# Side-chain chemistry of a minibinder against UPF0342 protein BRLA_c008980

A helical protein surface that mixes oily side chains with polar and charged ones poses a double problem. A binder has to cover the nonpolar patches closely while leaving the polar groups a partner or access to water. Here the surface belongs to UPF0342 protein BRLA_c008980 from Brevibacillus, and the binder is a helical minibinder of 63 residues.

Target sequence: MNYDKAHELARAIKDSDEYKAFLAAQQNVSADPEASRMLADFRQKQFELQMKQMSGQEVGQADMEQIQKLYETVQLHQEIRKVLEAERVLGQIMEDVNRIIAEPLQVLYGIEN

Starting binder sequence: SNLIVELLGLMNFFVAYRVPADEAEETFEGFIRRKRESGEFTERQLRFVQRLFAPFAEELARQ

Folding the sequences together gives this model.
């Protein structure tokens, strides 16, 4: 298979306003040591909970309360809010890409009935 | 529930966070076990997803 279209997609993402907004907001957070630490703490908890969900482990009420508290705290910082919003938008783009790529595989999956 | 989209999301996560191959394989095994226990999918469907994951796991291990 020729991969030129996959490379073109990666370049389109990198050149997008959504990607540039993420980089700009991340640079501003990186210049603020306290904001950097706050965002890192939130992202570490986020990562831990995502690994639990993906592996089928239960995410408890205490975990949900902790990430909610961290989320509320990091949202007090404007540049962190910008990073998290840009990350959410990039996540939506990746979900759309995954849905497009999955369509031909869904056909094969349905045939195996 | 779209098992292929979930697999692609899981694979994207392993790349983005540079999850070591052994942790990625363990997490994928947990994912399959959960889907099998749900009763929502046939063994043929689960094996298809496992076949899609295998070359990805090999690529992760090369890093």
């Amino acid at each position: 298979m020729n991969y030129d279209k996959a490379h073109e997609l990666a370049r389109a993402i990198k050149d997008s306003d959504e990607y540039k907004a993420f980089l700009a907001a991340q640079q501003n957070v990186s210049a603020d040591p306290e904001a950097s630490r706050m965002l890192a703490d939130f992202r570490q908890k986020q990562f831990e909970l995502q690994m639990k969900q993906m592996s089928g482990q239960e995410v408890g009420q205490a975990d949900m309360e902790q990430i909610q508290k961290l989320y509320e705290t990091v949202q007090l910082h404007q540049e962190i809010r910008k990073v998290l919003e840009a990350e959410r938008v990039l996540g939506q783009i990746m979900e759309d890409v995954n849905r497009i790529i999955a369509e031909p595989l869904q056909v094969l999956y349905g045939i195996e009935n | 529930s779209n098992l292929i989209v979930e697999l692609l999301g899981l694979m994207n996560f392993f790349v983005a966070y540079r999850v070591p191959a052994d942790e990625a394989e363990e997490t994928f095994e947990g994912f399959i076990r959960r889907k099998r226990e749900s009763g929502e999918f046939t063994e043929r469907q689960l094996r298809f997803v496992q076949r899609l994951f295998a070359p990805f796991a090999e690529e992760l291990a090369r890093q």

All structures, and all verdicts on whether binding rises, falls or holds steady, are computed rather than measured. Each variant is made from and compared with the parent sequence, meaning the best design up to that point. Edits always refer to the binder.

## Q45L

Q: Does Q45L strengthen the predicted binding of the binder to the target?

A: No, predicted binding gets far weaker. In the parent sequence, Gln45 on binder helix 3 rests against target Tyr109. Leucine is similar in size but lacks the polar amide. The variant cannot be placed reliably on the target, so there are no new contacts to explain the loss. Gln45 stays.

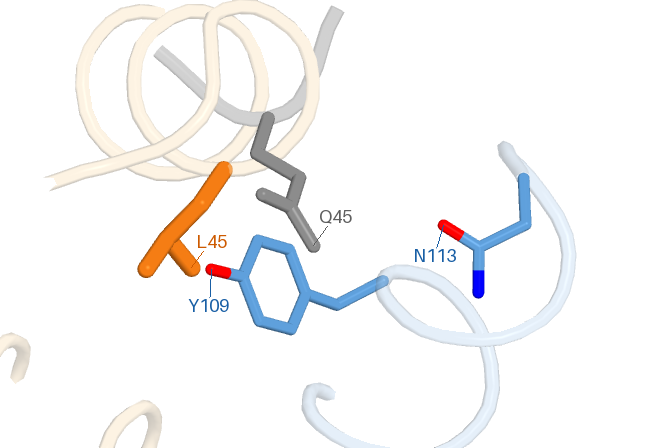
Q45L laid onto the parent sequence's pose, with the old side chain gray, the new one orange, and target Tyr109 and Asn113 blue. In every panel, a dashed line is a polar contact in that particular model; the text counts only contacts that most of the models share.

## N2D

Q: How does N2D alter the modelled interaction between binder and target?

A: It leaves the modelled interaction essentially unaltered. Binder Asn2, in the loop before helix 1, only grazes target Gln106, whereas Asp2 forms a salt bridge with target Arg99. An exposed ion pair competes with water, which may be why it brings no clear gain. The edit is not kept.

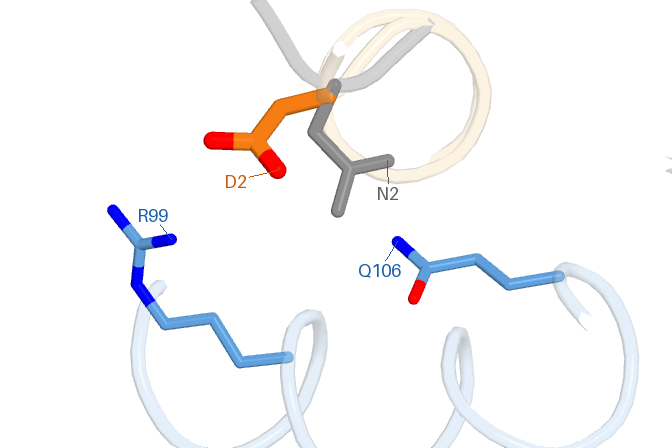
N2D with target Arg99 and Gln106.

## F31M

Q: Is F31M expected to make the binder bind the target better?

A: No, predicted binding stays about the same. Phe31 on binder helix 2 makes only glancing contact with target Met54 and Ser55, and methionine does likewise. This peripheral position seems to accept either a ring or a flexible nonpolar chain. Phe31 remains.

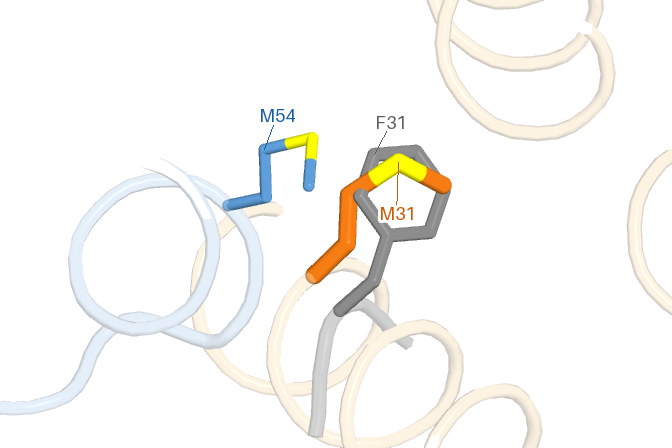
F31M beside target Met54.

## Y17N+F48L

Q: Does Y17N+F48L strengthen predicted binding?

A: Yes, the pair strengthens predicted binding. On binder helix 1, the smaller Asn17 lies against target Phe47, as Tyr17 does. On helix 3, Leu48 keeps the contacts of Phe48 with target Leu108 and Tyr109 but no longer reaches target Glu112. Elsewhere, binder Arg51 loses its salt bridge to that glutamate, and binder Arg34 gains a hydrogen bond to the backbone of target Met54.

Smaller side chains may let the binder settle differently, but this variant cannot assign credit to either edit. Both are carried forward.

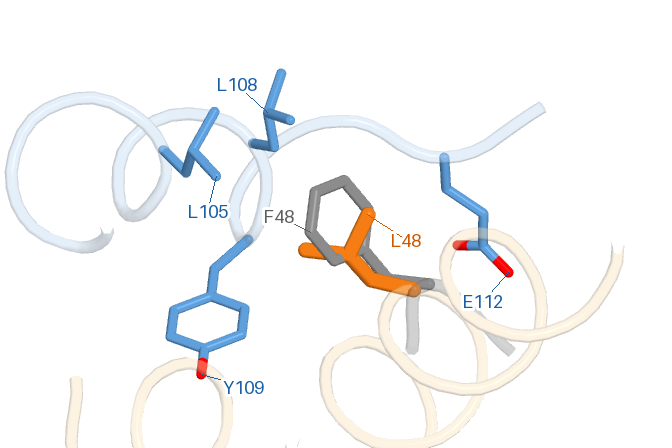
F48L with target Leu105, Leu108, Tyr109 and Glu112.

## V5D

Q: How does V5D alter the computed interaction?

A: The computed interaction is greatly diminished. Val5 on binder helix 1 leans on target Arg99. Asp5 does not pair with that arginine and instead hydrogen-bonds to target Gln106, while binder Arg34 loses its bond to the backbone of target Met54. The new bond probably cannot repay the lost packing and the cost of drawing a charge partly out of water. Val5 stays.

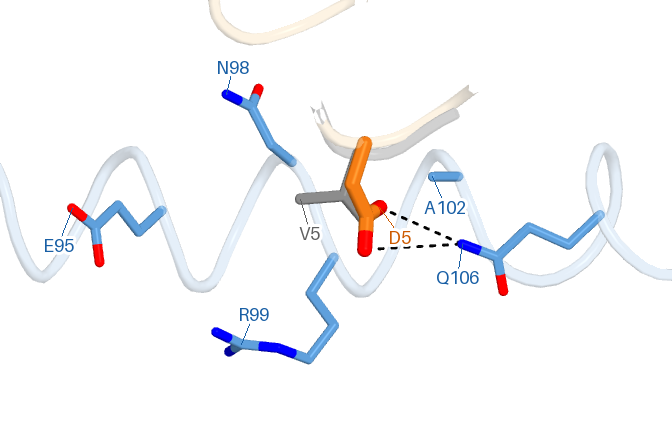
V5D with target Glu95, Asn98, Arg99, Ala102 and Gln106.

## F31L+L48S

Q: Should F31L+L48S make the binder bind better, going by the prediction?

A: No, it is predicted to bind worse. Binder Leu31 skims target Met54 and Ser55, much like Phe31. Binder Ser48 trades leucine's packing against target Leu108 and Tyr109 for a hydrogen bond to the Leu108 backbone. Lost nonpolar cover is a plausible cause, although the effects of the two edits are not separated. Neither is kept.

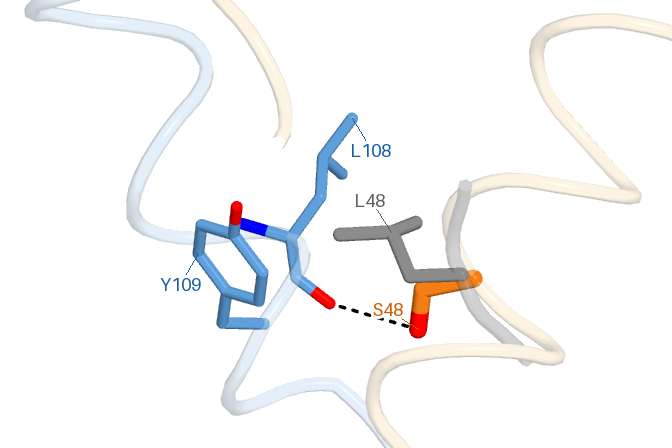
L48S with target Leu108 and Tyr109.

## I4L

Q: Does I4L strengthen binding in the model?

A: No, modelled binding stays about the same. Ile4 on binder helix 1 touches target Ala102, Leu105, Gln106 and Tyr109, and makes a backbone hydrogen bond to that tyrosine. Leu4 retains only the contacts with Leu105 and Gln106. The contacts do not explain why this smaller footprint costs so little. Ile4 remains.

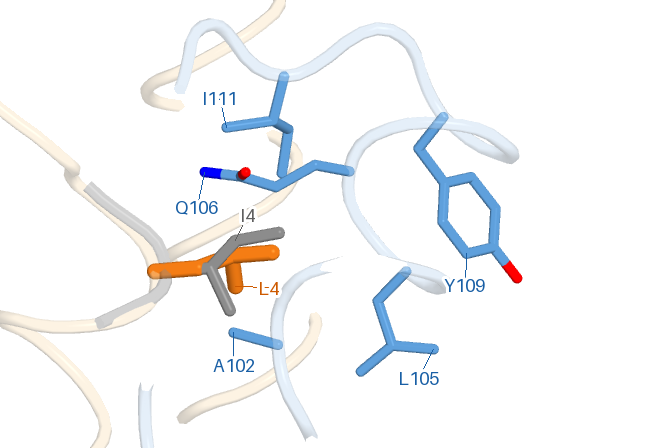
I4L with target Ala102, Leu105, Gln106, Tyr109 and Ile111.

## R34S

Q: What does R34S do to the predicted interaction?

A: The predicted interaction is enhanced. Arg34 on binder helix 2 donates a hydrogen bond to the backbone of target Met54, whereas Ser34 merely brushes target Gly56. The contacts alone do not account for the gain. Possibly, holding a long, charged side chain in place costs more than its hydrogen bond returns. R34S joins the parent sequence.

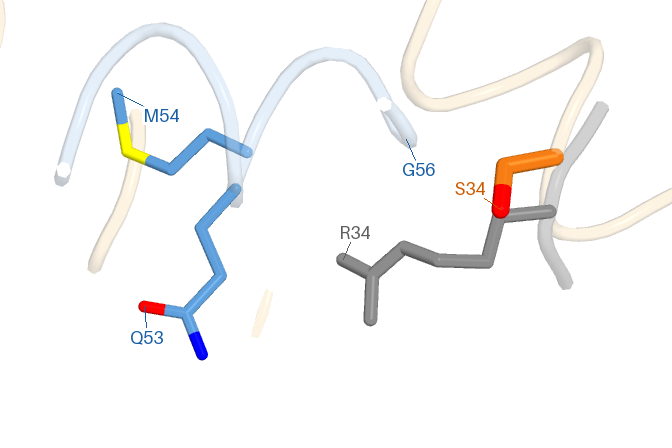
R34S with target Gln53, Met54 and Gly56.

## L8H+R44H

Q: Is L8H+R44H predicted to make the binder bind better?

A: No, it is predicted to bind far worse. Leu8 on binder helix 1 sits against target Asn98 and Ala102. Arg44 on binder helix 3 touches target Asn113 and hydrogen-bonds to its backbone. With both histidines, no dependable bound arrangement emerges. Histidine is more polar than leucine and shorter than arginine, so either edit or both could be responsible. Both are dropped.

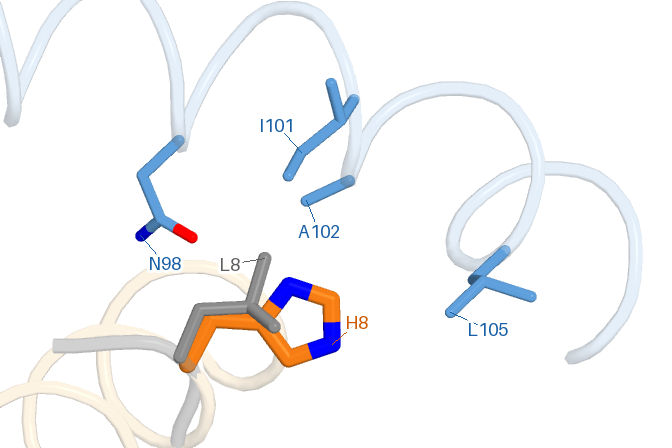
L8H with target Asn98, Ile101, Ala102 and Leu105.

## L10M

Q: Does L10M strengthen the computed binding?

A: Yes, it strengthens computed binding. Met10 on binder helix 1 meets target Met54, as Leu10 does, and nearby binder Phe14 gains a contact with target Met51. Methionine is nonpolar like leucine but unbranched and more flexible, which may let this part of the helix fit the target's methionines more closely. L10M is carried forward.

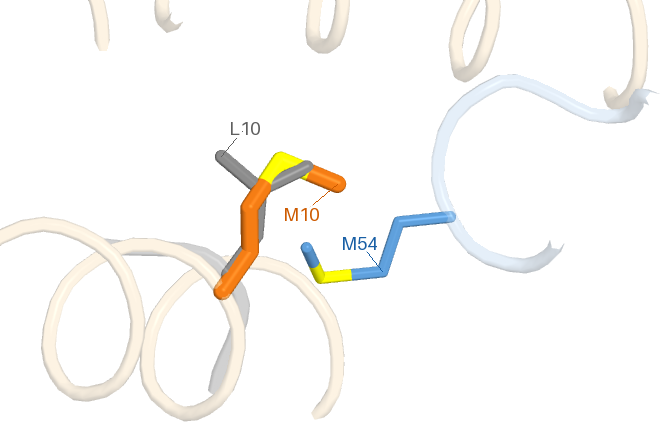
L10M beside target Met54.

## L48F

Q: How does L48F alter the modelled interaction?

A: The modelled interaction is about unchanged. Binder Leu48 contacts target Tyr109 and Ile111, while the restored Phe48 contacts target Leu108, Tyr109 and Glu112. Binder Gln45 regains its contact with target Tyr109, and binder Arg51 its salt bridge with target Glu112.

Either hydrophobic residue appears to serve. This hints that Y17N matters in the gain from Y17N+F48L, although the parent sequence has since changed at other positions. Leu48 stays.

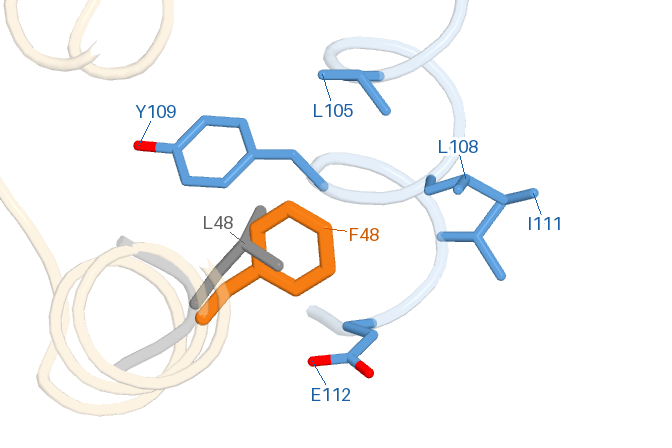
L48F with target Leu105, Leu108, Tyr109, Ile111 and Glu112.

## G30T

Q: Is G30T expected to make the binder bind better?

A: No, it is expected to bind much worse. Gly30 on binder helix 2 lies just within reach of target Met54, Ser55 and Gly56. Thr30 presses on target Ser55, and binder Thr27 loses its contacts with target Met54 and Ser55. Glycine allows a very close approach, so an added side chain may act as a wedge. Gly30 stays.

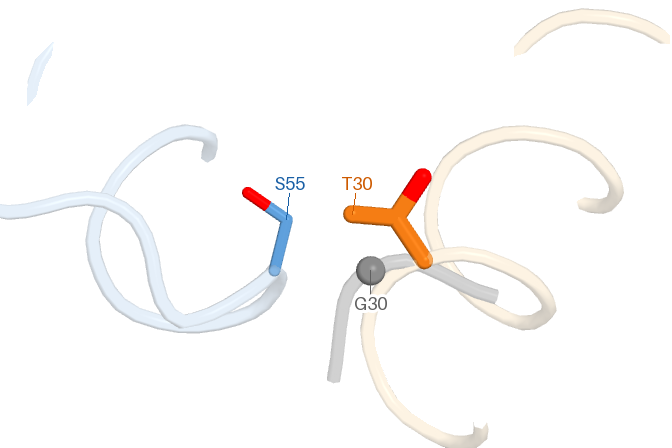
G30T beside target Ser55.

## E25R

Q: Does E25R strengthen predicted binding?

A: No, predicted binding stays about the same. Neither glutamate nor arginine at this position on binder helix 2 makes a lasting contact with the target, which probably explains why even a charge reversal is tolerated. The edit is not kept.

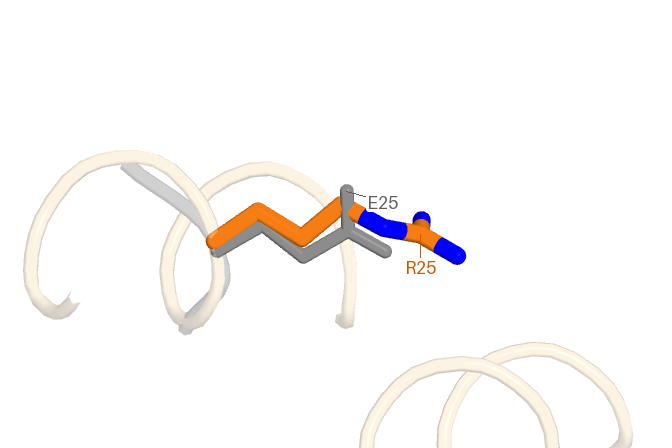
E25R, with no target residue near enough to be drawn.

## L8F

Q: How does L8F alter the computed interaction?

A: It leaves the computed interaction much as it is. Binder Leu8 now nestles against target Asn98, Ile101 and Ala102. Phe8 keeps these contacts and also reaches target Leu105. There seems to be room for a larger nonpolar side chain, but no clear reward for it. Leu8 remains.

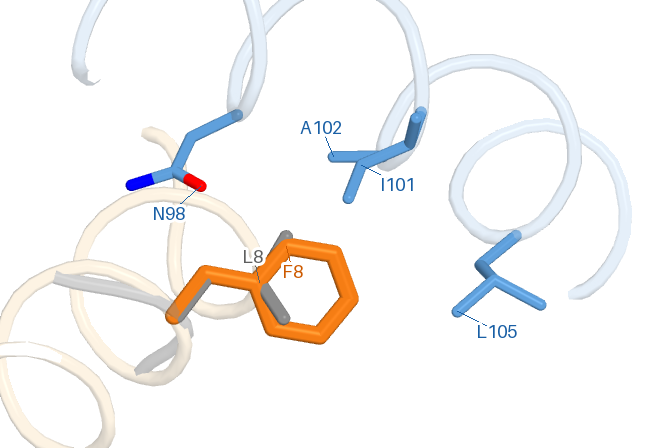
L8F with target Asn98, Ile101, Ala102 and Leu105.

## M10W

Q: Does M10W make the binder bind better in the prediction?

A: No, predicted binding is far worse. Binder Trp10 keeps the contact of Met10 with target Met54 and adds target Gln50. Binder Phe28 and Phe31 also come against Met54, while binder Phe13 loses touch with it. The bulky, rigid indole seems to rearrange the packing around this target methionine into a poorer fit, despite the added contacts. Met10 stays.

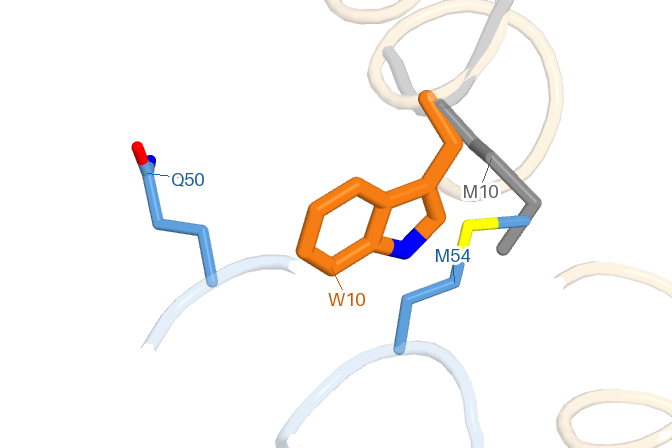
M10W with target Gln50 and Met54.

## V19Y+L48M

Q: Does V19Y+L48M strengthen the modelled binding?

A: No, modelled binding gets far weaker. Val19, in the binder loop after helix 1, rests on target Phe47, whereas Tyr19 lies against target Met51. Binder Met48 keeps leucine's contact with target Tyr109 but loses target Ile111. Each edit gives up a nonpolar contact, so either could contribute to the loss. Neither is kept.

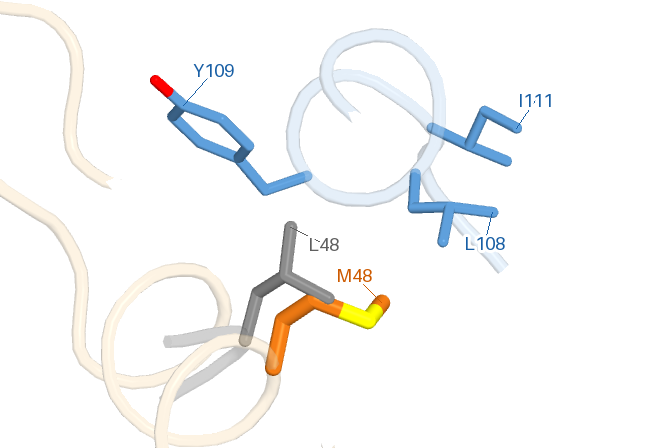
L48M with target Leu108, Tyr109 and Ile111.

## F13P

Q: What does F13P do to the predicted interaction?

A: The predicted interaction is sharply diminished. Phe13 on binder helix 1 spans target Phe47, Gln50, Met51 and Met54, and the proline variant finds no trustworthy placement on the target. Proline removes the aromatic ring and also lacks the backbone NH that a helix uses for hydrogen bonding. Lost packing and a distorted helix are both plausible causes. Phe13 stays.

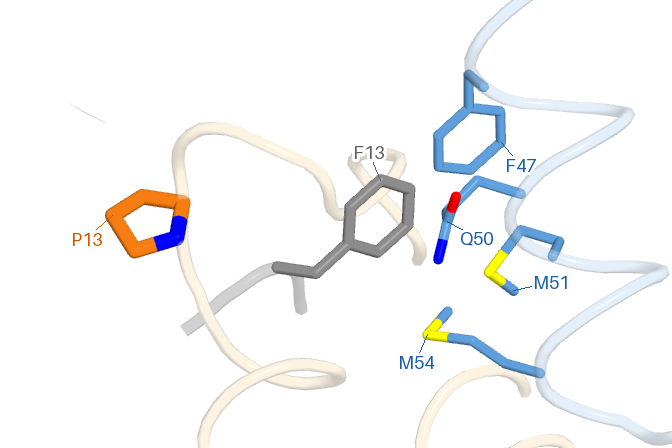
F13P laid onto the parent sequence's pose, with target Phe47, Gln50, Met51 and Met54.

## G30L

Q: Is G30L predicted to make the binder bind better?

A: No, it is predicted to bind worse. Where binder Gly30 only skirts target Met54, Ser55 and Gly56, Leu30 sits against Ser55, and binder Phe14 loses its contact with target Met51. The penalty is milder than with the smaller threonine, so bulk alone cannot explain it. Both side chains may disturb a close approach, with leucine better suited to a helix. Gly30 stays.

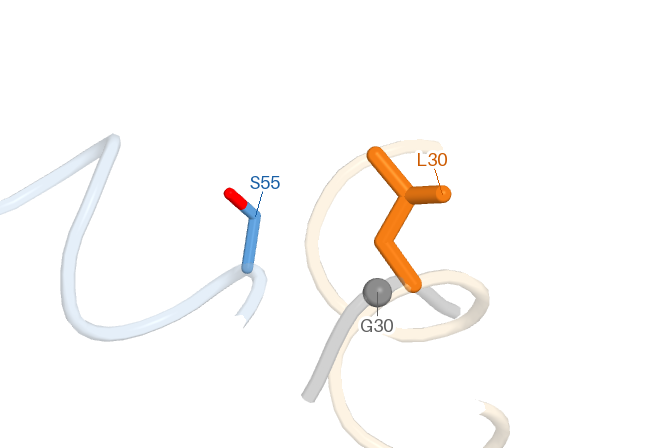
G30L beside target Ser55.

## Y17N+R34S+L10M+F48L

The best design in the series carries these four edits and has the sequence: SNLIVELLGMMNFFVANRVPADEAEETFEGFIRSKRESGEFTERQLRLVQRLFAPFAEELARQ

Its predicted binding is far better than that of the starting design, and its interface is modelled with confidence.

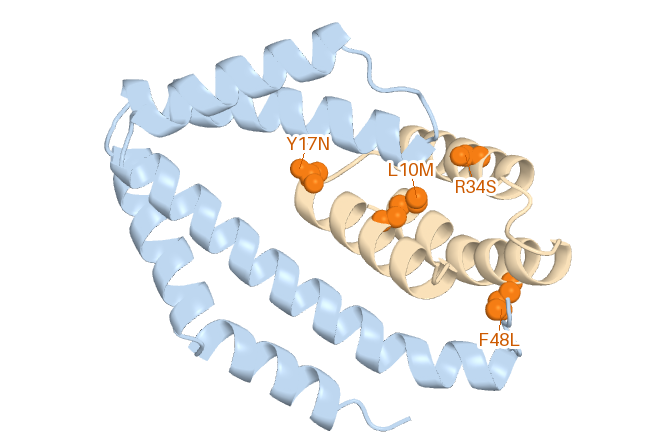
The whole final complex, with the target pale blue, the binder pale orange, and the side chains changed by L10M, Y17N, R34S and F48L as orange spheres.

## What this target wants from a binder

The predictions favor a largely nonpolar face on binder helix 1. Against target Phe47, Met51 and Met54, that means aromatic binder residues Phe13 and Phe14, and a flexible Met10 in preference to leucine or tryptophan. Binder Asn17 and Val19 both meet target Phe47, though each position is edited only as part of a pair. Along the target helix from Asn98 to Gln106, binder position 4 accepts isoleucine or leucine, position 5 favors valine over aspartate, and position 8 accepts leucine or phenylalanine. Binder Asn12, which is never varied, adds a hydrogen bond to target Asn98.

On binder helix 2, the predictions favor small residues facing target Met54 to Gly56: glycine at 30 and serine at 34, with Thr27 lying against the target. On binder helix 3, they favor glutamine over leucine at 45, and leucine or phenylalanine at 48 to cover target Tyr109.

The edits to avoid, by these predictions, are proline at binder position 13, tryptophan at 10, aspartate at 5, leucine at 45, and threonine or leucine at 30, along with the pairs L8H+R44H, F31L+L48S and V19Y+L48M. An extra salt bridge or hydrogen bond is no guarantee of stronger predicted binding here, and a close, uncrowded nonpolar fit appears to matter more.